# Fitting a minibinder to a bacterial GAF domain

A single tyrosine stands out in the binding site of this GAF domain-containing protein from a Bdellovibrionales bacterium. The mostly helical surface around it mixes nonpolar patches with polar and charged side chains.

Target sequence: MSEHFLAYIRAHIEALREELGADAMSVYERDEEERVARLLAWAGEKPREIAPFDVPPVGTCAKTGKGILIEKKHERPKFRSLVIVPLEAHGEQFGVLNCASEKAEYFKSQKLLTAVRSVAEMLARQWSTPGTEHLH

Starting 94-residue minibinder: MDEFLEISARLAALIVRMIMIYVGMEEGEEIEEEELEEVEEEAEELAEEAEELKEELRKLSEGNPLAKAQDRILKEEIDELKEVLRKIRRARRQ

In silico complex, binder last:
């Protein structure tokens, strides 16, 4: 993973979280060999650092490359609406974007889903860009 | 934070804000005229800042692969910002 992308996501993730109105936001790097997702950056509440592919929801998204929307029907003290999407470009999945809200059904709206998908596309483009690593 | 990262972060955040405004308008949500005016002004100002940085990076790009990559990224971000702004303006007239 390029040093450029790591600097990019660490510089941007709080602003993106605020703009989406998410209570927590995190980006994981997919590790196919070890079959885990590894935390790269987060804003809001810090999530777990390692999500094995068999541990939902982040690990499931890393394993399958398929987005997951979670709406909790029963009250929990923290998050009720979660959206987890792959960070992918050119047929390759680099990682996972995880967004969470204490507000029920927050990410169920088309507005927020479209915004999250746009964030994922922007991050994946930066991640996939031939960066400083490819040029050094 | 270097200038590219700062400007790129502001572009990404504004693009996301503008996308939510646009989709909301398409779904029939009311949006305050003041908010639309603020967003249009911010988009125009940020695009100018980004274009200035892009021109500086273009001048440095010969023999500097990082500057060349950053110039390319800024072009994509500026183009996306302008496209979303155009969509908002079109929706506003309706």
């Amino acid at each position: 993973m390029s040093e450029h992308f790591l600097a990019y996501i660490r510089a941007h993730i709080e602003a993106l979280r605020e703009e989406l109105g998410a209570d927590a936001m995190s980006v994981y790097e997919r590790d196919e060999e070890e079959r885990v997702a590894r935390l790269l950056a987060w804003a809001g509440e810090k999530p777990r650092e390692i999500a094995p592919f068999d541990v939902p929801p982040v690990g499931t998204c890393a394993k399958t490359g398929k987005g997951i929307l979670i709406e909790k029907k029963h009250e929990r003290p923290k998050f009720r609406s979660l959206v987890i999407v792959p960070l992918e470009a050119h047929g390759e999945q680099f990682g996972v974007l995880n967004c969470a809200s204490e507000k029920a059904e927050y990410f169920k709206s088309q507005k927020l889903l479209t915004a999250v998908r746009s964030v994922a596309e922007m991050l994946a483009r930066q991640w996939s860009t031939p960066g400083t690593e490819h040029l050094h | 934070m270097d200038e590219f990262l700062e400007i790129s972060a502001r572009l990404a955040a504004l693009i996301v804000r503008m996308i939510m405004i646009y989709v909301g308008m398409e779904e029939g949500e009311e949006i305050e005229e003041e908010e639309l005016e603020e967003v249009e002004e911010e988009a125009e100002e940020l695009a100018e800042e980004a274009e200035e940085l892009k021109e500086e990076l273009r001048k440095l790009s010969e023999g500097n692969p990082l500057a060349k990559a950053q110039d390319r990224i800024l072009k994509e971000e500026i183009d996306e910002l302008k496209e979303v702004l155009r969509k908002i303006r079109r929706a506003r007239r309706q």

All structures and binding effects here are computed rather than measured, and may be mistaken. Every mutation is in the binder, and each round starts from the best version so far, the working design.

## Round 1: L5F+S8D+V23E+I73L

On binder helix 1, Leu5 rests on target Ala7 and Tyr8, Ser8 grazes target Tyr8 and His12, and Val23 meets target Lys111 and Thr114. On helix 3, Ile73 touches target Gln126 and Thr129.

Computed binding goes down, so the starting design stays. All four replacements make contact, with Asp8 hydrogen-bonding to target Tyr8. Partly burying two new carboxylates may cost more than they return.

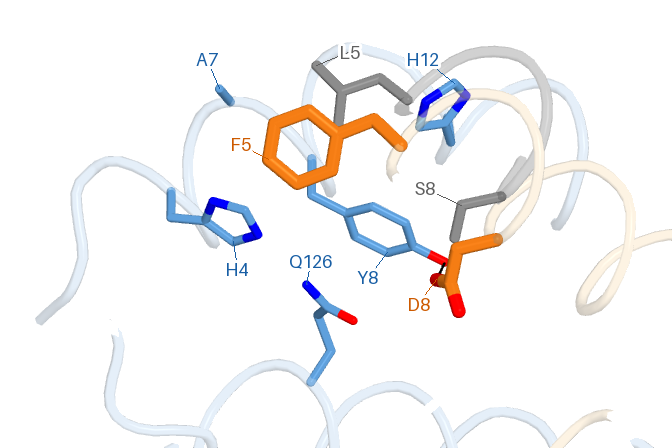
L5F+S8D near target His4, Tyr8 and His12, with old side chains gray, new ones orange and target residues blue. In every panel, a dashed line is a polar contact in that particular model; the description keeps to bonds found in a majority of the models.

## Round 2: A13V+A69I

Binder Ala13 (helix 1) scarcely reaches target Ala15, Leu16 and Glu19, while Ala69 (helix 3) brushes target Pro130.

The pair is predicted to improve binding and is kept. Val13 settles against target Ala15 and Glu19, and Ile69 against the target loop from Thr129 to Gly131. Either larger side chain may fill space that alanine leaves empty.

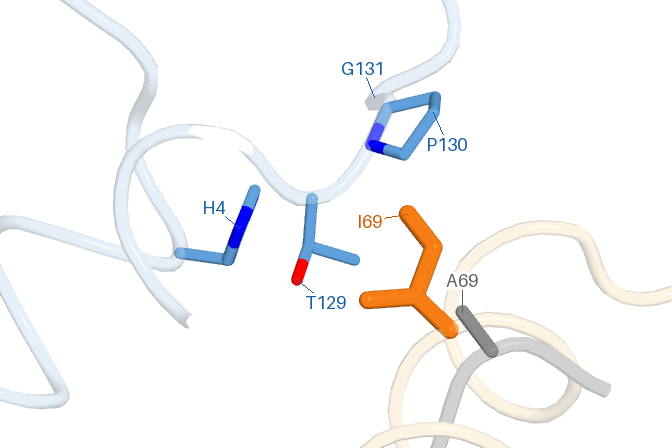
A69I beside target Thr129, Pro130 and Gly131.

## Round 3: E29K+I69A

Glu29, in a binder loop, forms a salt bridge with target Lys111, and Ile69 lies on the target loop.

This variant is expected to be a weaker binder. Lys29 puts a positive charge beside target Lys111, and Ala69 nearly loses the loop. Both repulsion and lost packing could contribute.

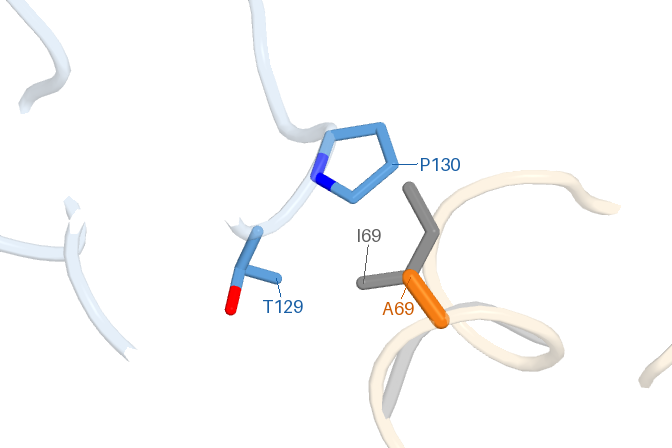
I69A near target Thr129 and Pro130, with the old binder overlaid on the new pose.

## Round 4: P65I+E77R

On binder helix 3, Pro65 currently has no stable partner, while Glu77 hydrogen-bonds to target Tyr8.

Together, the mutations are predicted to be harmful. Ile65 only skims target Glu133, and Arg77 approaches target Arg125. Trading a hydrogen bond for charge repulsion is the likely cost.

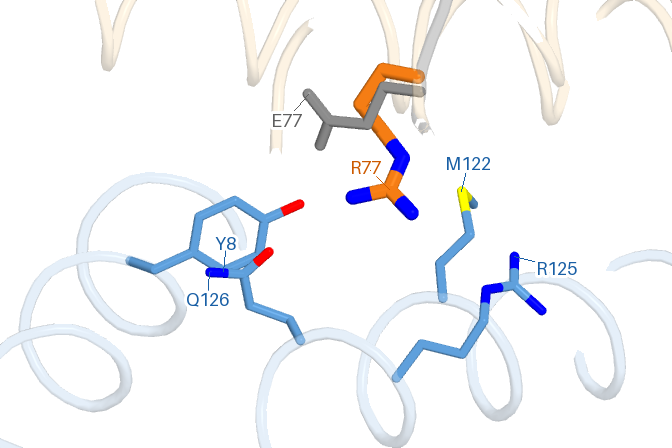
E77R with target Tyr8 and Arg125.

## Round 5: L5A+I73E

Binder Leu5 covers target Ala7, Tyr8 and Ala11, and Ile73 leans on target Gln126.

Computed binding drops sharply. Ala5 makes only glancing contact, while Glu73 gains a salt bridge to target Arg125. That bridge perhaps cannot repay losing two nonpolar side chains at once, though neither mutation is tested alone.

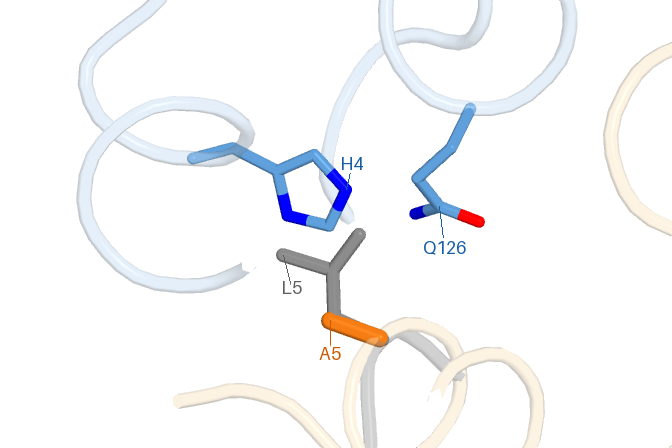
L5A with target His4 and Gln126, the old binder superimposed on the new pose.

## Round 6: A9N+A12L

On binder helix 1, Ala9 touches target His12 and makes a backbone hydrogen bond with it. Ala12 meets target Met122.

Computed binding goes up, and both mutations join the working design. Asn9 hydrogen-bonds to target His12, while Leu12 spans target Tyr8, His12 and Met122. The gain plausibly comes from fuller packing beside a suitable polar partner for the histidine.

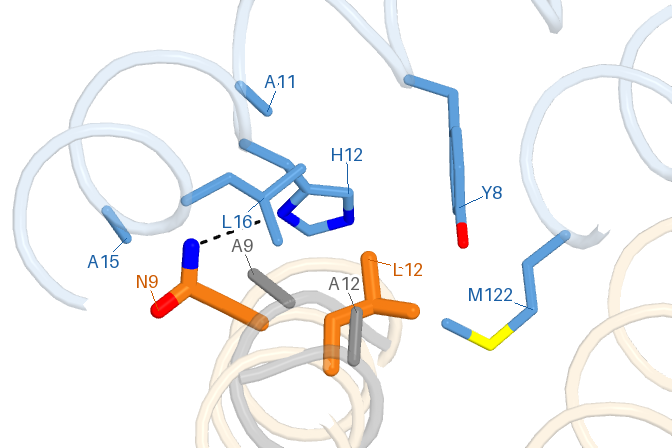
A9N+A12L among target Tyr8, His12 and Met122.

## Round 7: R17M+E27M+L66F+E76Q

Binder Arg17 grazes target Glu19, and Glu27 grazes target Gln110 and Lys111. Leu66 has no lasting contact, while Glu76 hydrogen-bonds to target Gln126.

The set is predicted to impair binding. Met27 reaches target Lys111 and Gln76 adds a hydrogen bond to target Thr129, but binder Val13 and Val23 lose packing. Those indirect losses may outweigh the gains.

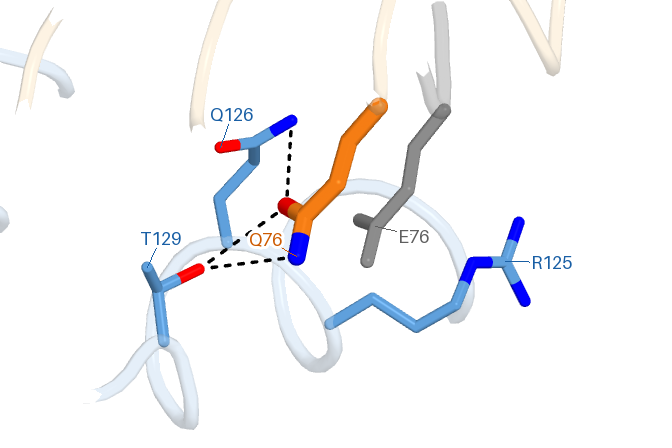
E76Q beside target Arg125, Gln126 and Thr129.

## Round 8: N9L+V13I

Binder Asn9 hydrogen-bonds to target His12, and Val13 sits against target Ala15 and Glu19.

A much weaker binder is expected. Leu9 adds contact with target Ala15 and Ile13 with target Leu16, but position 9 now hydrogen-bonds only through backbone. The lost polar side chain, crowding, or both may be responsible.

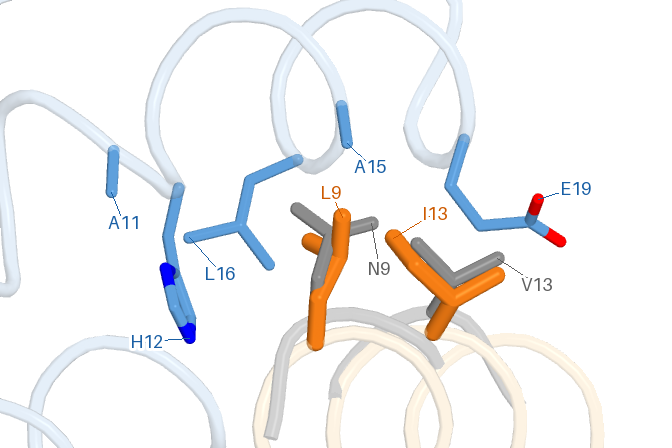
N9L+V13I facing target His12, Ala15, Leu16 and Glu19.

## Round 9: P65K+E76H

Binder Pro65 lightly touches target Leu135, and Glu76 hydrogen-bonds to target Gln126.

The pair is predicted to be harmless but brings no gain, and is dropped. Lys65 meets target Thr132. His76 rests on target Arg125 and preserves the hydrogen bond, which may explain the tolerance.

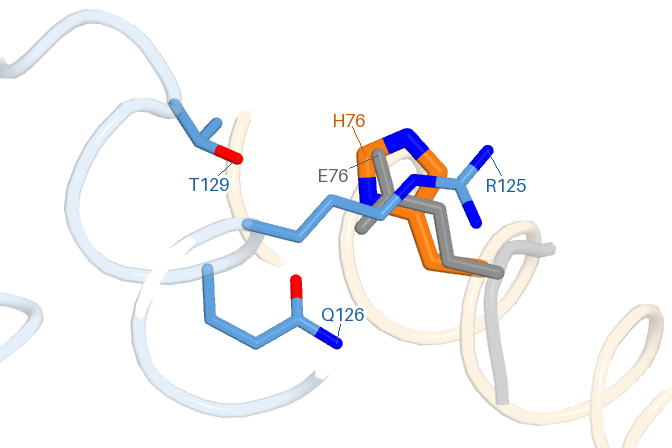
E76H next to target Arg125 and Gln126.

## Round 10: L12F+I73E

Binder Leu12 contacts target Tyr8, His12 and Met122, while Ile73 contacts target Tyr8 and Gln126.

Computed binding hardly moves, and the working design stands. Phe12 extends to target Leu16 and Leu123, and Glu73 hydrogen-bonds to target His4. Binder Met20 and Ile69 lose some packing, so the effects may cancel.

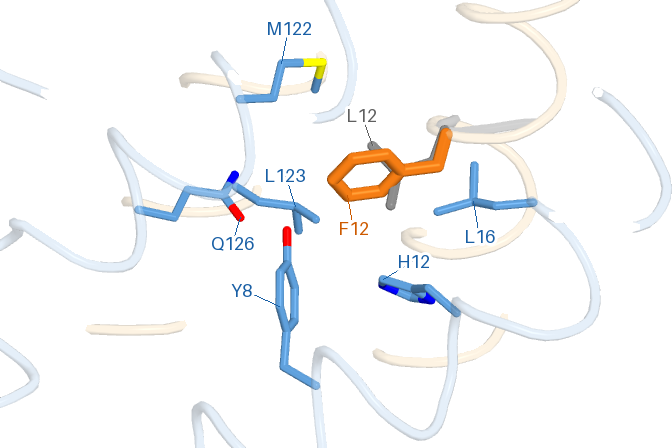
L12F among target Tyr8, His12, Leu16, Met122 and Leu123.

## Round 11: F4M+L5R+E27P+L66F

Binder Phe4 lies on target Tyr8, and Leu5 on target Ala11. Glu27 skims target Gln110 and Lys111, while Leu66 lacks a steady partner.

These mutations are predicted to be very harmful. Arg5 still meets target Ala11, but the other three hold no stable contact. Losing aromatic packing probably hurts, and proline may distort helix 1.

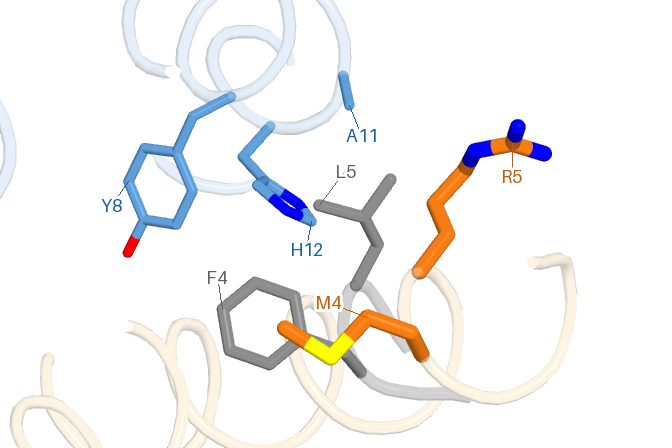
F4M+L5R near target Tyr8, Ala11 and His12.

## Round 12: S8F+K68A

Binder Ser8 hydrogen-bonds to target His12, whereas Lys68 makes no consistent contact.

Computed binding falls steeply. Phe8 gives up that bond and presses on target Tyr8 and Gln126, while binder Leu12 loses its contact with the tyrosine. Since Ala68 stays disengaged, the bulky ring is the likelier cause.

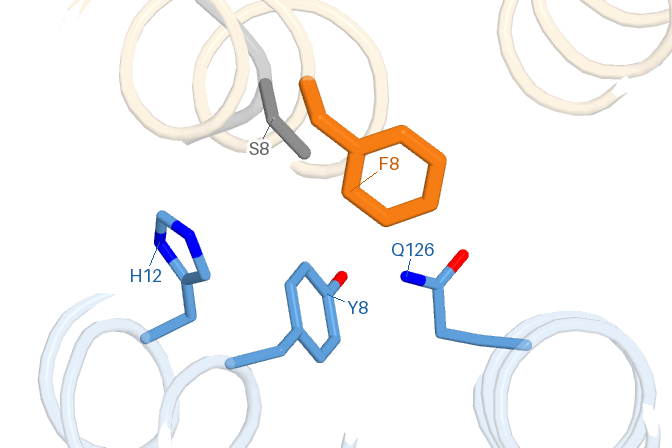
S8F with target Tyr8, His12 and Gln126.

## Round 13: G24L+K68A+I73A+E80D

Binder Gly24, on helix 1, hardly reaches target Lys111. On helix 3, Lys68 is unengaged, Ile73 touches target Tyr8 and Gln126, and Glu80 touches target Met122.

The result is expected to be a stronger binder and becomes the working design. Leu24 lies against target Lys111, Ala73 makes a backbone hydrogen bond with target Gln126, and Asp80 adds a salt bridge to target Arg125. A closer overall fit may offset the loss of binder Glu29's salt bridge, but no single mutation can take the credit.

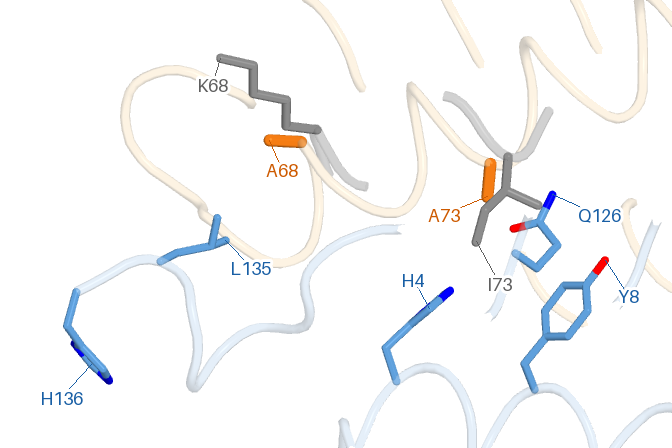
K68A+I73A with target His4, Tyr8, Gln126 and Leu135.

## Round 14: L5N+R17M

Binder Leu5 rests on target Ala11, and Arg17 brushes target Glu19.

Predicted binding is about unchanged, and neither mutation is kept. Both replacements make only faint contact, suggesting that these positions contribute little in this design.

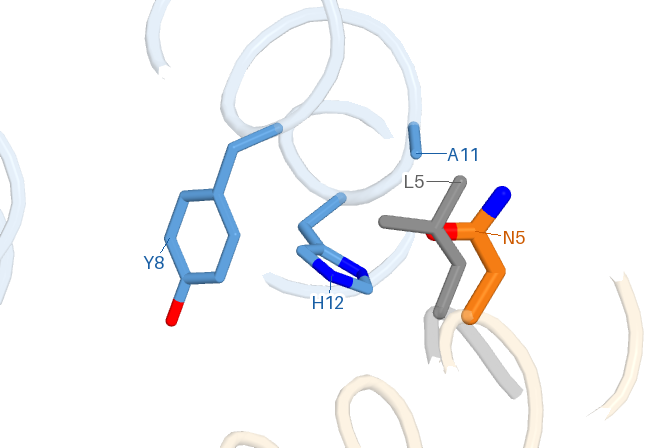
L5N beside target Tyr8, Ala11 and His12.

## Round 15: M20Q+E27Q

Binder Met20 spans target Glu19, Lys111 and Ala115, while Glu27 grazes target Gln110 and Lys111.

The exchange is predicted to be harmless, though it is not adopted. Gln27 stays peripheral. Gln20 retains target Lys111 and hydrogen-bonds to the backbone of target Glu19, perhaps compensating for reduced packing.

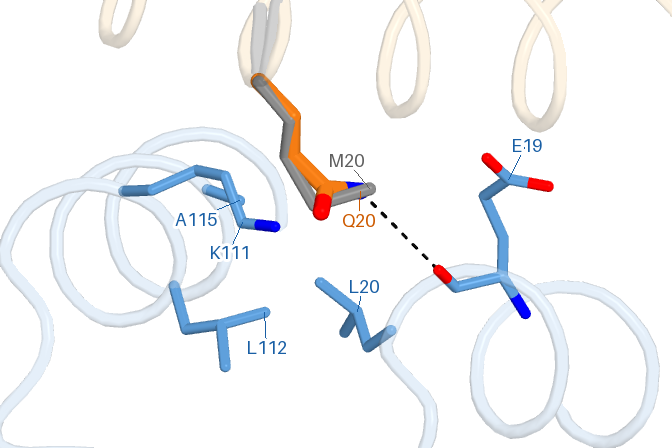
M20Q among target Glu19, Lys111 and Ala115.

## Round 16: S8A+N9K+V16L+P65M

Binder Ser8 and Asn9 hydrogen-bond to target His12, and Asn9 also to the backbone of target Ala11. Val16 meets target Glu19 and Leu20, and Pro65 meets target Leu135.

The combination is predicted to impair binding. Leu16 additionally reaches target Ala115 and Val119, but Met65 makes little contact and the side-chain hydrogen bonds at positions 8 and 9 disappear. That polar loss probably dominates.

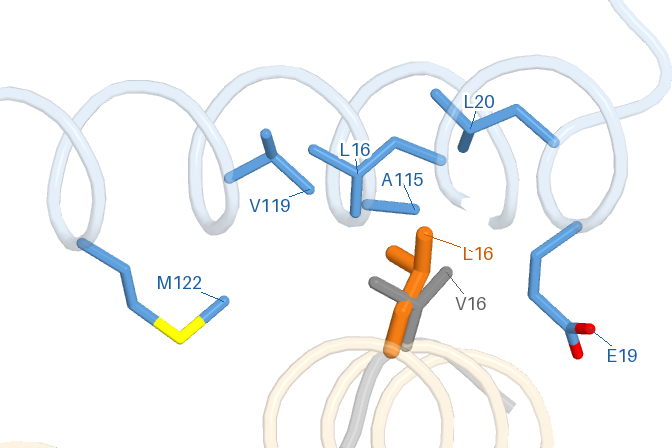
V16L facing target Glu19, Leu20, Ala115 and Val119.

## Round 17: S8N+L12N+M20V+E77S

Binder Ser8 and Glu77 hydrogen-bond to target His12 and Tyr8, respectively. Leu12 touches both of those and target Met122, while Met20 covers target Glu19, Lys111 and Ala115.

Computed binding goes far down, and the mutations are discarded. The binder cannot be placed reliably, so no new contacts explain the result. Making the well-packed position 12 polar is one possible contributor.

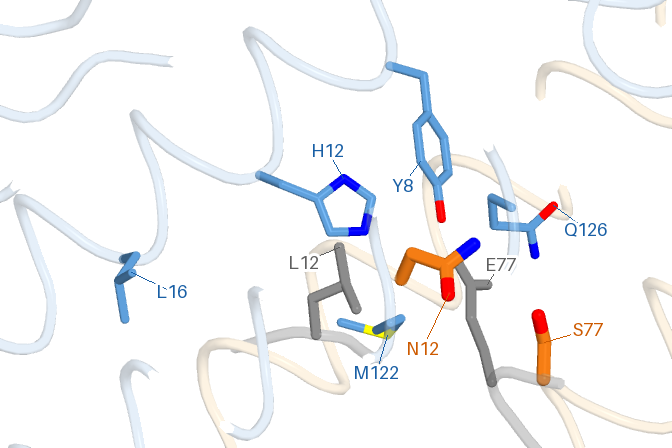
L12N+E77S with target Tyr8, His12 and Met122.

## The final design

The best design comes from round 13 and carries A9N+A12L+A13V+G24L+K68A+A69I+I73A+E80D. It is predicted to bind far better than the start, with a confidently modelled interface.

Final sequence: MDEFLEISNRLLVLIVRMIMIYVLMEEGEEIEEEELEEVEEEAEELAEEAEELKEELRKLSEGNPLAAIQDRALKEEIDDLKEVLRKIRRARRQ

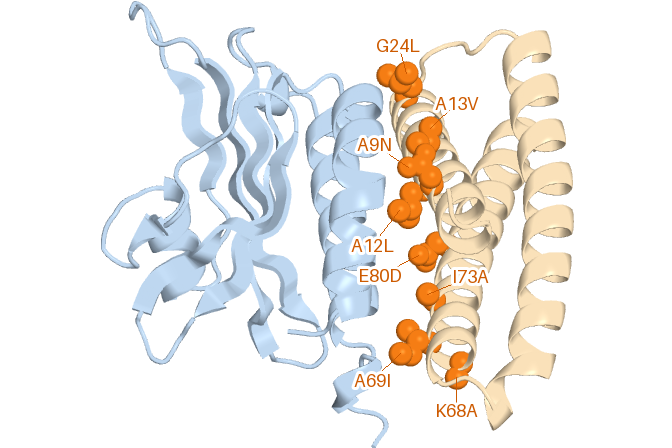
The final complex, with the target pale blue, the binder pale orange and side chains that differ from the start as orange spheres.

## What this target wants

On binder helix 1, the predictions favor compact hydrogen-bonding side chains, Ser8 and Asn9, facing target His12. Around them they favor nonpolar packing: Phe4 on target Tyr8, leucine or possibly phenylalanine at 12 against target Met122, Val13 and Val16 by target Glu19, and Val23 and Leu24 on target Lys111. Position 20 appears to accept methionine or glutamine.

On helix 3, they favor Ile69 against the target loop, Glu77 on target Tyr8, and acidic residues near target Arg125, with alanine sufficient at 73.

Predicted binding suffers in variants with bulk at binder position 8, leucine or lysine at 9, asparagine at 12, proline at 27, or like charges beside target Lys111 or Arg125. Because the mutations come in groups, each individual preference remains an inference.